Editing a nanobody against transcription elongation factor GreA

The target is GreA from Planctomycetota, a bacterial transcription elongation factor. The binder is a nanobody, a single antibody domain with three binding loops, CDR1 to CDR3.

Target sequence: MDETQKSPADCGRIDEEQAAMADDRIPMTREGYDKKKAELDQMQNVEMIEITKRVATARDLGDLSENAEYHAAREDQGMLEARINMLRYQLSRAYIIDKDTLPTDSIAFGSRVKVKDLDMGEEEVFELVGPGQENPDKNRILTSSPIAQGLLGKKKGDKVEIQVPRGVIRFKVLEISVADLD

Starting nanobody: QVQLQESGGGLVQAGDSLRLSCAASGRTISKYTIGWFRQAPGKEREFVAGIALNLDITHYADFVKGRFTISRDNVKNTVYLQMNSLKPEDTAVYYCAARKGYSATIETGKYAYWGQGTQVTVSS

Predicted structure:
Amino acid sequence: MDETQKSPADCGRIDEEQAAMADDRIPMTREGYDKKKAELDQMQNVEMIEITKRVATARDLGDLSENAEYHAAREDQGMLEARINMLRYQLSRAYIIDKDTLPTDSIAFGSRVKVKDLDMGEEEVFELVGPGQENPDKNRILTSSPIAQGLLGKKKGDKVEIQVPRGVIRFKVLEISVADLD
Amino acid sequence: QVQLQESGGGLVQAGDSLRLSCAASGRTISKYTIGWFRQAPGKEREFVAGIALNLDITHYADFVKGRFTISRDNVKNTVYLQMNSLKPEDTAVYYCAARKGYSATIETGKYAYWGQGTQVTVSS
Repeated sequence: MDETQKSPADCGRIDEEQAAMADDRIPMTREGYDKKKAELDQMQNVEMIEITKRVATARDLGDLSENAEYHAAREDQGMLEARINMLRYQLSRAYIIDKDTLPTDSIAFGSRVKVKDLDMGEEEVFELVGPGQENPDKNRILTSSPIAQGLLGKKKGDKVEIQVPRGVIRFKVLEISVADLD
Repeated sequence: QVQLQESGGGLVQAGDSLRLSCAASGRTISKYTIGWFRQAPGKEREFVAGIALNLDITHYADFVKGRFTISRDNVKNTVYLQMNSLKPEDTAVYYCAARKGYSATIETGKYAYWGQGTQVTVSS
């Protein structure tokens, strides 16, 4: 049996579209991008400078192995560097979306979605947002989250099954509108 | 229905740790969202931390700043709040609450079931 023919069906056009939307870019509004950029500038231009001075000052106290301030300052510096690197990555992957052009006939970034929980019998409203706009208190969930991934692309009336760590969530899509992203 | 009972409160010194427990009875809470709230004298009840148990997703109030960790034991039908590096401003009655939704909202009215609370007092 000769297996030299690669099957295009194994890659599926739907899989490529899902990968391009989910994997390569991080959708944001202009406001969300600007907020994260200001946060990065503050960390780089103010906080990193201050923590670096704190490390240097603590280093001058001698006996570094038992210097609690030196070790605390170094730990804080490392955490700040990690946060800076994460913000740089997010901003480098940003894809700015104009909220005025968002569709309402299918679920996408920026959608406000009312669902019926078919197992628990209650209604929930989610808003699908990008980094910088997530807010669990207002049901603003990242498009990368399990619930959002299951809802993306669905339409009013659809029944959706979403795999989660502790089982399956079953929703019926009741309404789709545009989230208040501001 | 779901009945919640907090325990683990007490009097400690600043910098100490405490672990609060929220034991549930009447129904398993594995598909619920559990929130921890606190209320200091003369203040409104405020969100501390929460976990959407079905999703294994946690949310913490900004003032926590990594000092508190929420966890669970499904066999014991119990949620925990590990509180480290306690400060006098953490002094409050701590409550656990449960709702059927998928997010740990700060809105107290979204939580259908509440415990009686446990007192945490942190002295300087």

Numbering runs sequentially along each chain and follows no antibody scheme. The site on GreA consists mostly of strands and loops. Its hydrophobic residues include Phe126, Val164, Ile169 and Phe171 on strands and Ile147 in a helix. The strands also carry the acidic Asp117, Glu122 and Glu124, while loops supply Met120, Pro136, Asp137, Pro165 and Arg166.

Every structure and every effect on binding described here comes from computation, with no experiment behind it. Each candidate makes an edit to the best nanobody so far, the incumbent, and is compared with it.

Candidate 1. T105H, in CDR3, is disfavored by the calculation. The binder's Thr105 rests against the target's Asp137 and hydrogen-bonds to its backbone. Histidine can form hydrogen bonds too, but its ring is larger and reaches farther, so it may not suit such a close approach. The variant yields no reliable pose, which leaves its own contacts unknown.

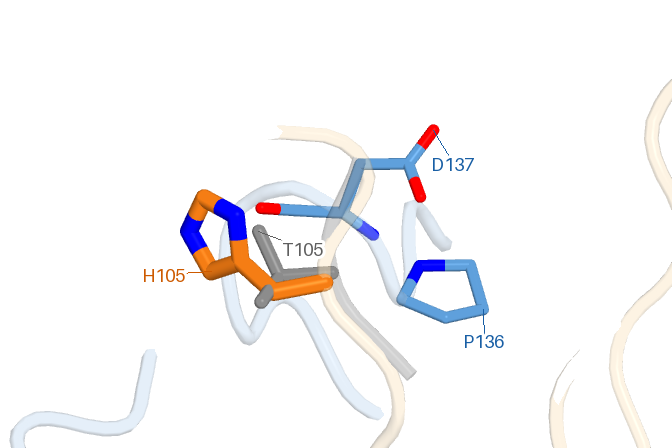
T105H laid onto the incumbent's pose near Pro136 and Asp137, with the old side chain gray, the new one orange and target residues blue. Here and below, any dashes link polar atoms that lie close in one sampled model; the text goes by what most predictions agree on, which may be fewer bonds.

Candidate 2. K100R underperforms in silico. In CDR3, Lys100 lies against the target's Met120 and Glu122 and forms a salt bridge with the latter. Arginine keeps the positive charge, yet the complex cannot be modelled with confidence. Charge alone is apparently not enough, and the broad, flat tip of arginine may fit less well than lysine's compact amine.

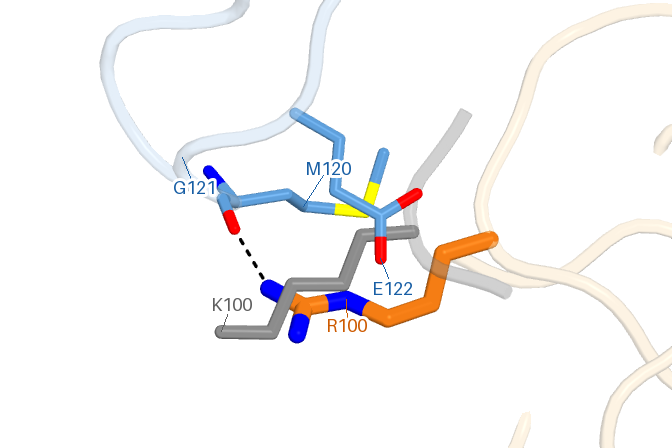
K100R beside the target's Met120, Gly121 and Glu122.

Candidate 3. R99P comes out behind in the prediction, with no dependable placement on the target. Arg99 of CDR3 forms a salt bridge with GreA's Glu124. Proline removes the charge and also restricts the backbone near the start of the loop. Either change could be responsible, and this edit cannot separate them.

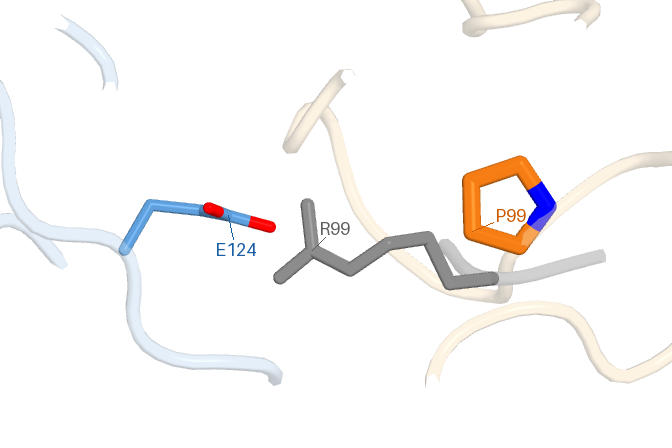
R99P and the target's Glu124.

Candidate 4. The calculation disfavors Y102W. Tyr102 of CDR3 uses both halves of its chemistry: the ring sits among the target's Phe126, Ile147, Ile169 and Phe171, while the residue also touches and hydrogen-bonds to Asp117. Tryptophan is bulkier and lacks the hydroxyl, so it probably cannot match that arrangement. Its binding mode is left unresolved.

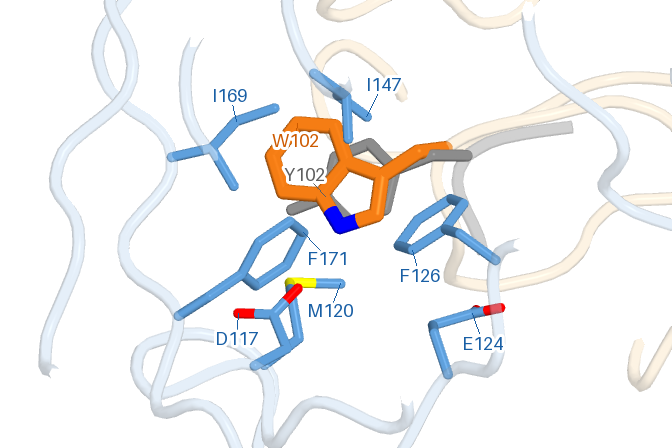
Y102W overlaid on the incumbent's pose, among target residues including Asp117, Phe126, Ile147, Ile169 and Phe171.

Candidate 5. L55F, in CDR2, underperforms in silico. The binder's Leu55 nestles against the target's Ile147 and Val164, an aliphatic side chain meeting aliphatic partners. Phenylalanine is also hydrophobic, but the model cannot settle on a pose for it. A plausible reading is that its rigid ring is the wrong shape for this spot.

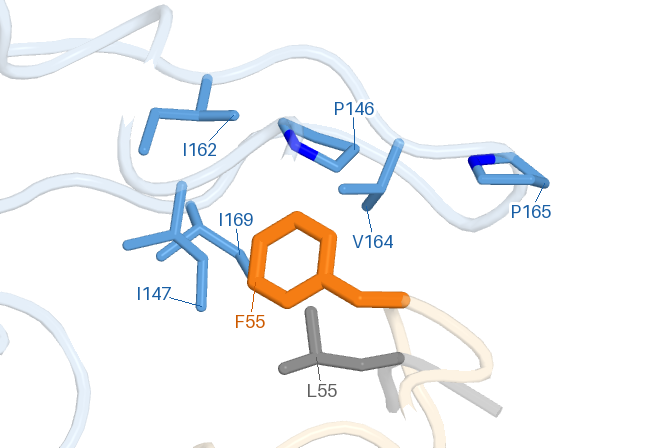
L55F near the target's Ile147, Ile162, Val164 and Ile169.

Candidate 6. L55Q comes out behind in the prediction. Glutamine is closer to leucine in size, but it would bring a polar amide to the target's Ile147 and Val164, whose side chains offer no hydrogen-bonding partner. Its pose is uncertain as well. Together with the phenylalanine result, this suggests that position 55 needs both nonpolar character and a suitable shape.

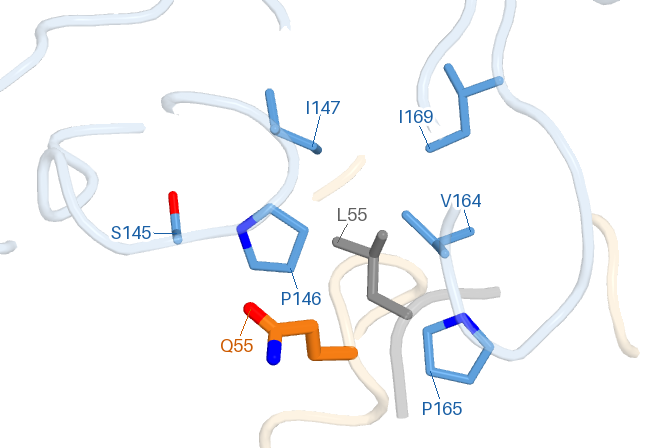
L55Q with the target's Pro146, Ile147, Val164 and Pro165.

Candidate 7. I106T is strongly favored by the calculation and becomes the incumbent. Ile106 of CDR3 touches the target's Asp137 and hydrogen-bonds to it through the binder's backbone. Threonine preserves these contacts and adds a side-chain hydrogen bond to Asp137. The likely benefit is that a hydroxyl now faces the acidic residue while the branch at the beta carbon remains. Elsewhere, the binder's Ser103 gains contact with the target's Pro136. The salt bridges from Arg99 to Glu124 and from Lys100 to Glu122 disappear, so a good prediction does not require them.

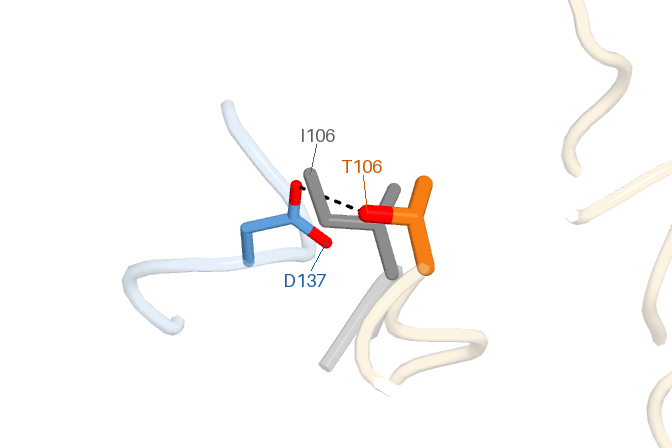
I106T next to the target's Asp137.

Candidate 8. H59I falls far behind in the prediction, and no convincing complex emerges. His59 of CDR2 leans on the target's Pro136. Flat aromatic rings often stack well against proline, and branched isoleucine offers no such face. That may explain why a more hydrophobic residue does not help here.

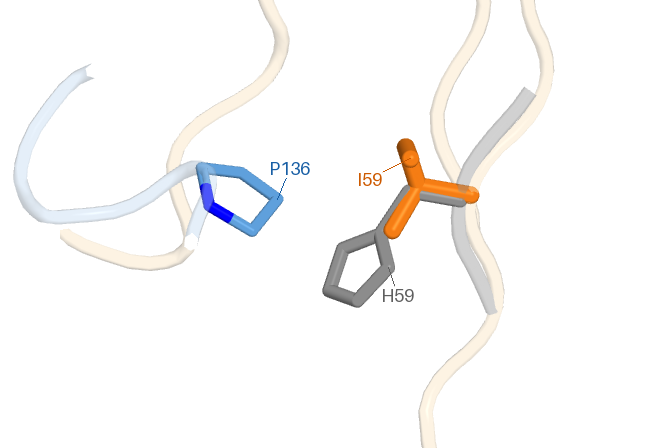
H59I superimposed on the incumbent's pose beside the target's Pro136.

Candidate 9. E107L outperforms in silico and is carried forward alongside I106T. Glu107 of CDR3 only grazes the target's Asp137, whereas leucine makes real contact with it. The edit also removes a negative charge from the neighborhood of another. Relief of that repulsion, closer packing or both could account for the gain.

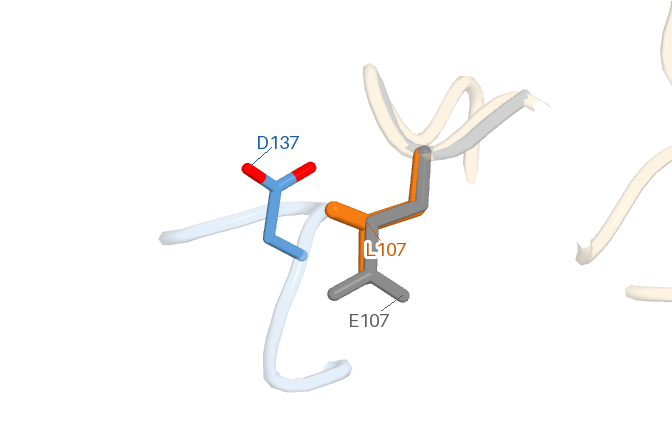
E107L beside the target's Asp137, with the old binder laid onto the new pose.

Candidate 10. The calculation strongly disfavors G101N. Gly101 of CDR3 makes only glancing contact with the target's Glu124, and the asparagine variant cannot be placed reliably, so contacts explain little. Glycine may allow a backbone turn, or simply leave room, that the neighboring Lys100 and Tyr102 need to reach the target.

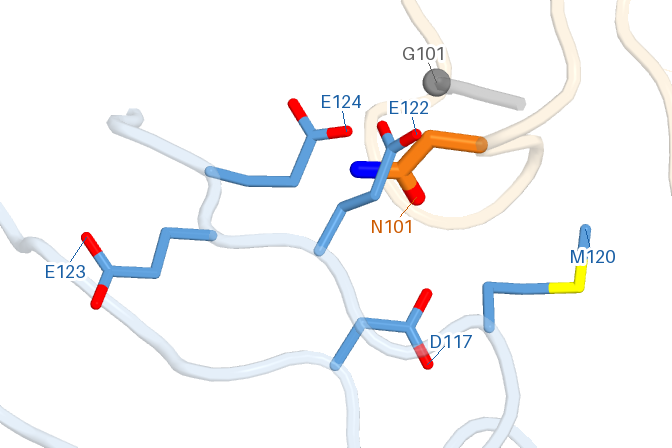
G101N laid onto the incumbent's pose near the target's Asp117, Met120, Glu122 and Glu124.

Candidate 11. T106G underperforms by a wide margin in silico. Glycine keeps the backbone hydrogen bond to the target's Asp137 but loses threonine's packing and side-chain hydrogen bond. Over in CDR2, Leu55 also loses touch with the target's Ile147. The backbone bond evidently cannot do the job alone, and the added flexibility may unsettle the wider interface.

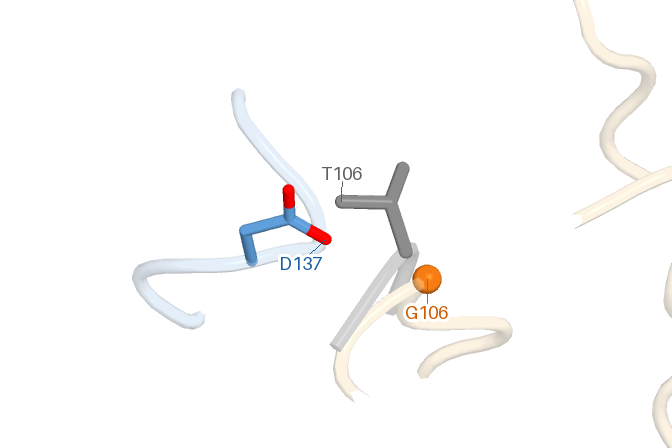
T106G and the target's Asp137.

Candidate 12. T106A comes out well behind in the prediction, without a trustworthy pose. Alanine is less flexible than glycine, but its methyl group cannot hydrogen-bond to the target's Asp137 and offers less surface than threonine. Extra flexibility is therefore unlikely to be the whole reason small residues fare poorly here.

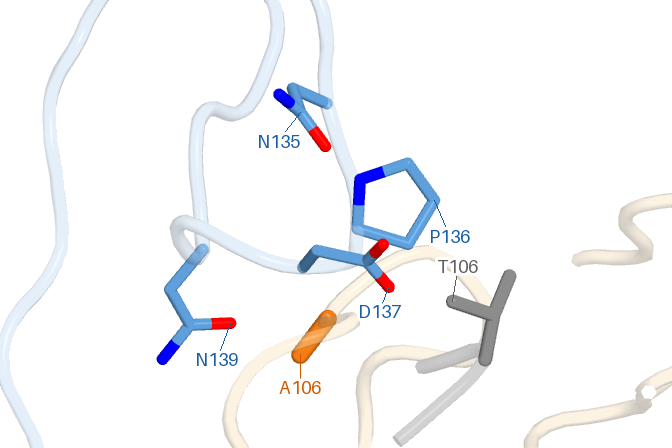
T106A overlaid on the incumbent's pose with the target's Asn135, Pro136, Asp137 and Asn139.

Candidate 13. S103Y is heavily disfavored by the calculation. Ser103 of CDR3 touches the target's Pro136 and hydrogen-bonds to its backbone and to Asn139. Tyrosine gives all this up and lies against the target's Phe126 and Ile141 instead. Farther off, the binder's Tyr32 loses contact with Met120, and Asn54 loses its backbone hydrogen bond to Arg166. The large ring seems to shift the binder, at a cost the new hydrophobic contacts do not repay.

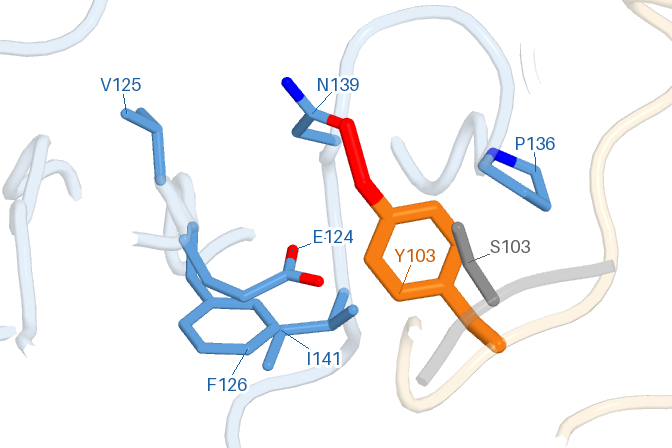
S103Y among target residues including Phe126, Pro136, Asn139 and Ile141.

Candidate 14. D56E badly underperforms in silico. In the incumbent, Asp56 of CDR2 sits against the target's Pro165; in the starting design it also forms a salt bridge with Arg166. Glutamate has the same charge and is just one methylene longer, yet its pose is unresolved. The shorter reach of aspartate may matter beside this loop, though the contacts do not establish why.

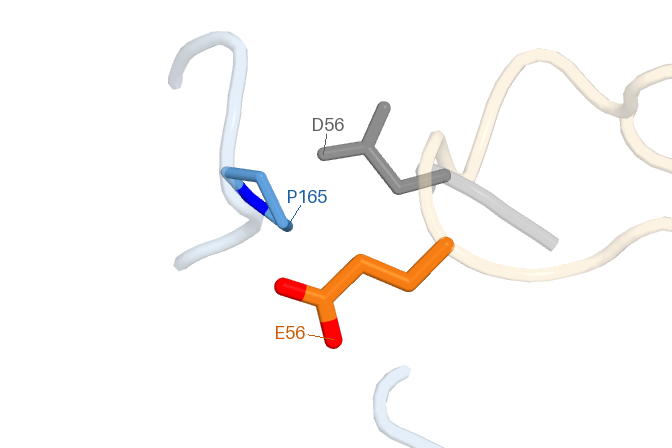
D56E superimposed on the incumbent's pose next to the target's Pro165.

Candidate 15. With T106L, the design comes out far behind in the prediction and has no reliable binding mode. Leucine supplies the bulk that glycine and alanine lack, but no hydroxyl for the target's Asp137. It also branches farther from the backbone than threonine or isoleucine. Filling the space does not appear to replace threonine's hydrogen bond and shape.

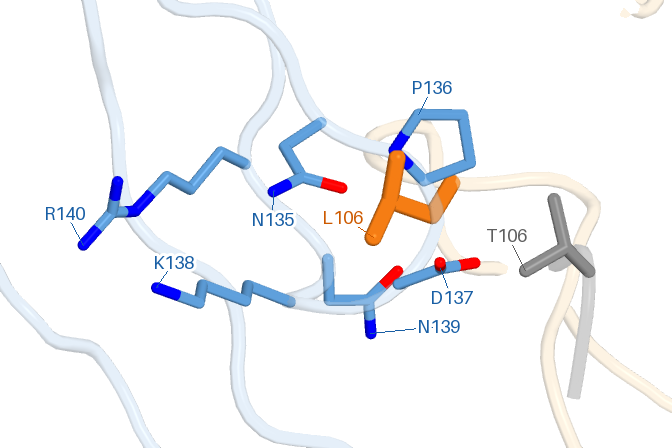
T106L laid onto the incumbent's pose along the target's Asn135 to Arg140, including Asp137.

Candidate 16. T106P is strongly disfavored by the calculation. Proline has neither a hydroxyl nor a backbone NH, so it cannot donate a hydrogen bond to the target's Asp137 as threonine does. Its ring may also distort CDR3. The modelled complex is too uncertain to show which matters more.

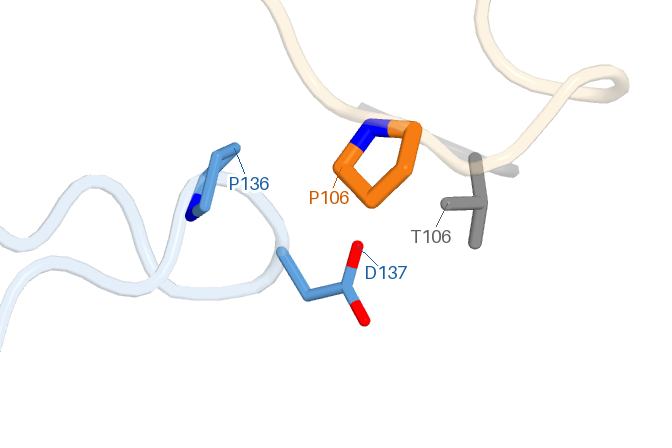
T106P near the target's Pro136 and Asp137.

Candidate 17. N54L outperforms in silico and becomes the incumbent. Asn54 of CDR2 meets the target's Arg166 through a hydrogen bond between their backbones, which does not call for an amide side chain. Leucine retains that bond and adds packing against the target's Val164, Arg166 and Ile169. It probably helps by extending the hydrophobic contact that the neighboring Leu55 already makes.

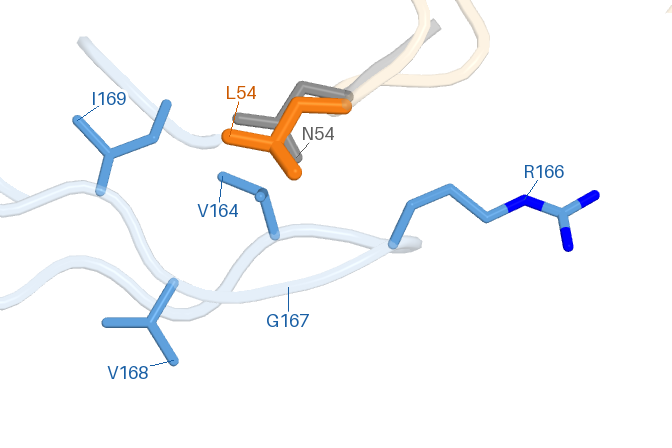
N54L with the target's Val164, Arg166 and Ile169.

The best design overall is I106T+E107L+N54L. It comes out far ahead of the starting nanobody in the prediction, and its interface is modelled with confidence.

Final nanobody: QVQLQESGGGLVQAGDSLRLSCAASGRTISKYTIGWFRQAPGKEREFVAGIALLLDITHYADFVKGRFTISRDNVKNTVYLQMNSLKPEDTAVYYCAARKGYSATTLTGKYAYWGQGTQVTVSS

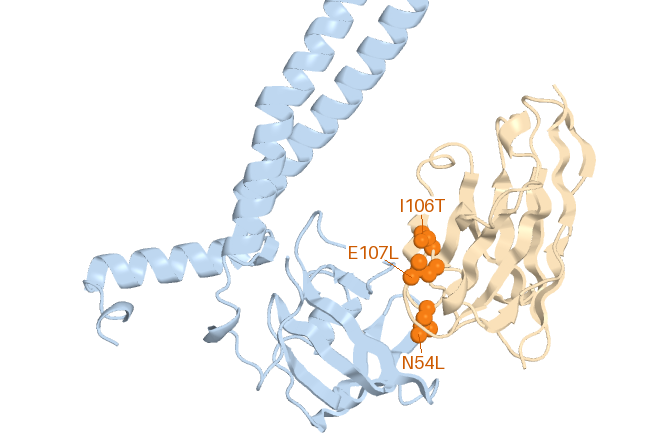
The whole final complex, with the target pale blue, the binder pale orange and the side chains that differ from the start as orange spheres.

On GreA's hydrophobic patch, the predictions favor tyrosine at binder position 102, whose ring meets Ile147, Ile169 and Phe171 while it hydrogen-bonds to Asp117. They also favor leucines at 54 and 55, which together cover Ile147, Val164 and Ile169. Nearby, the short Asp56 forms a salt bridge with the target's Arg166 in the final model.

Along the target loop bearing Pro136 and Asp137, the predictions favor small hydroxyl side chains: serine at 103 and threonine at 105 and 106. Threonine at 106 has the best support, coming out far ahead of every alternative tried. Position 107 does better with neutral leucine than with glutamate, and histidine at 59 suits Pro136. Toward the target's Met120 and Glu124, the preference is to keep Arg99, Lys100 and Gly101, although the starting salt bridges of the first two are dispensable.

The calculations argue against larger side chains at 101, 102, 103 and 105, an aromatic or polar replacement at 55, proline at 99 or 106, and an acid at 107. Even swaps that preserve charge, at 56 and 100, are disfavored. The predicted gains come from keeping existing backbone hydrogen bonds while matching a side chain more closely to the surface it faces.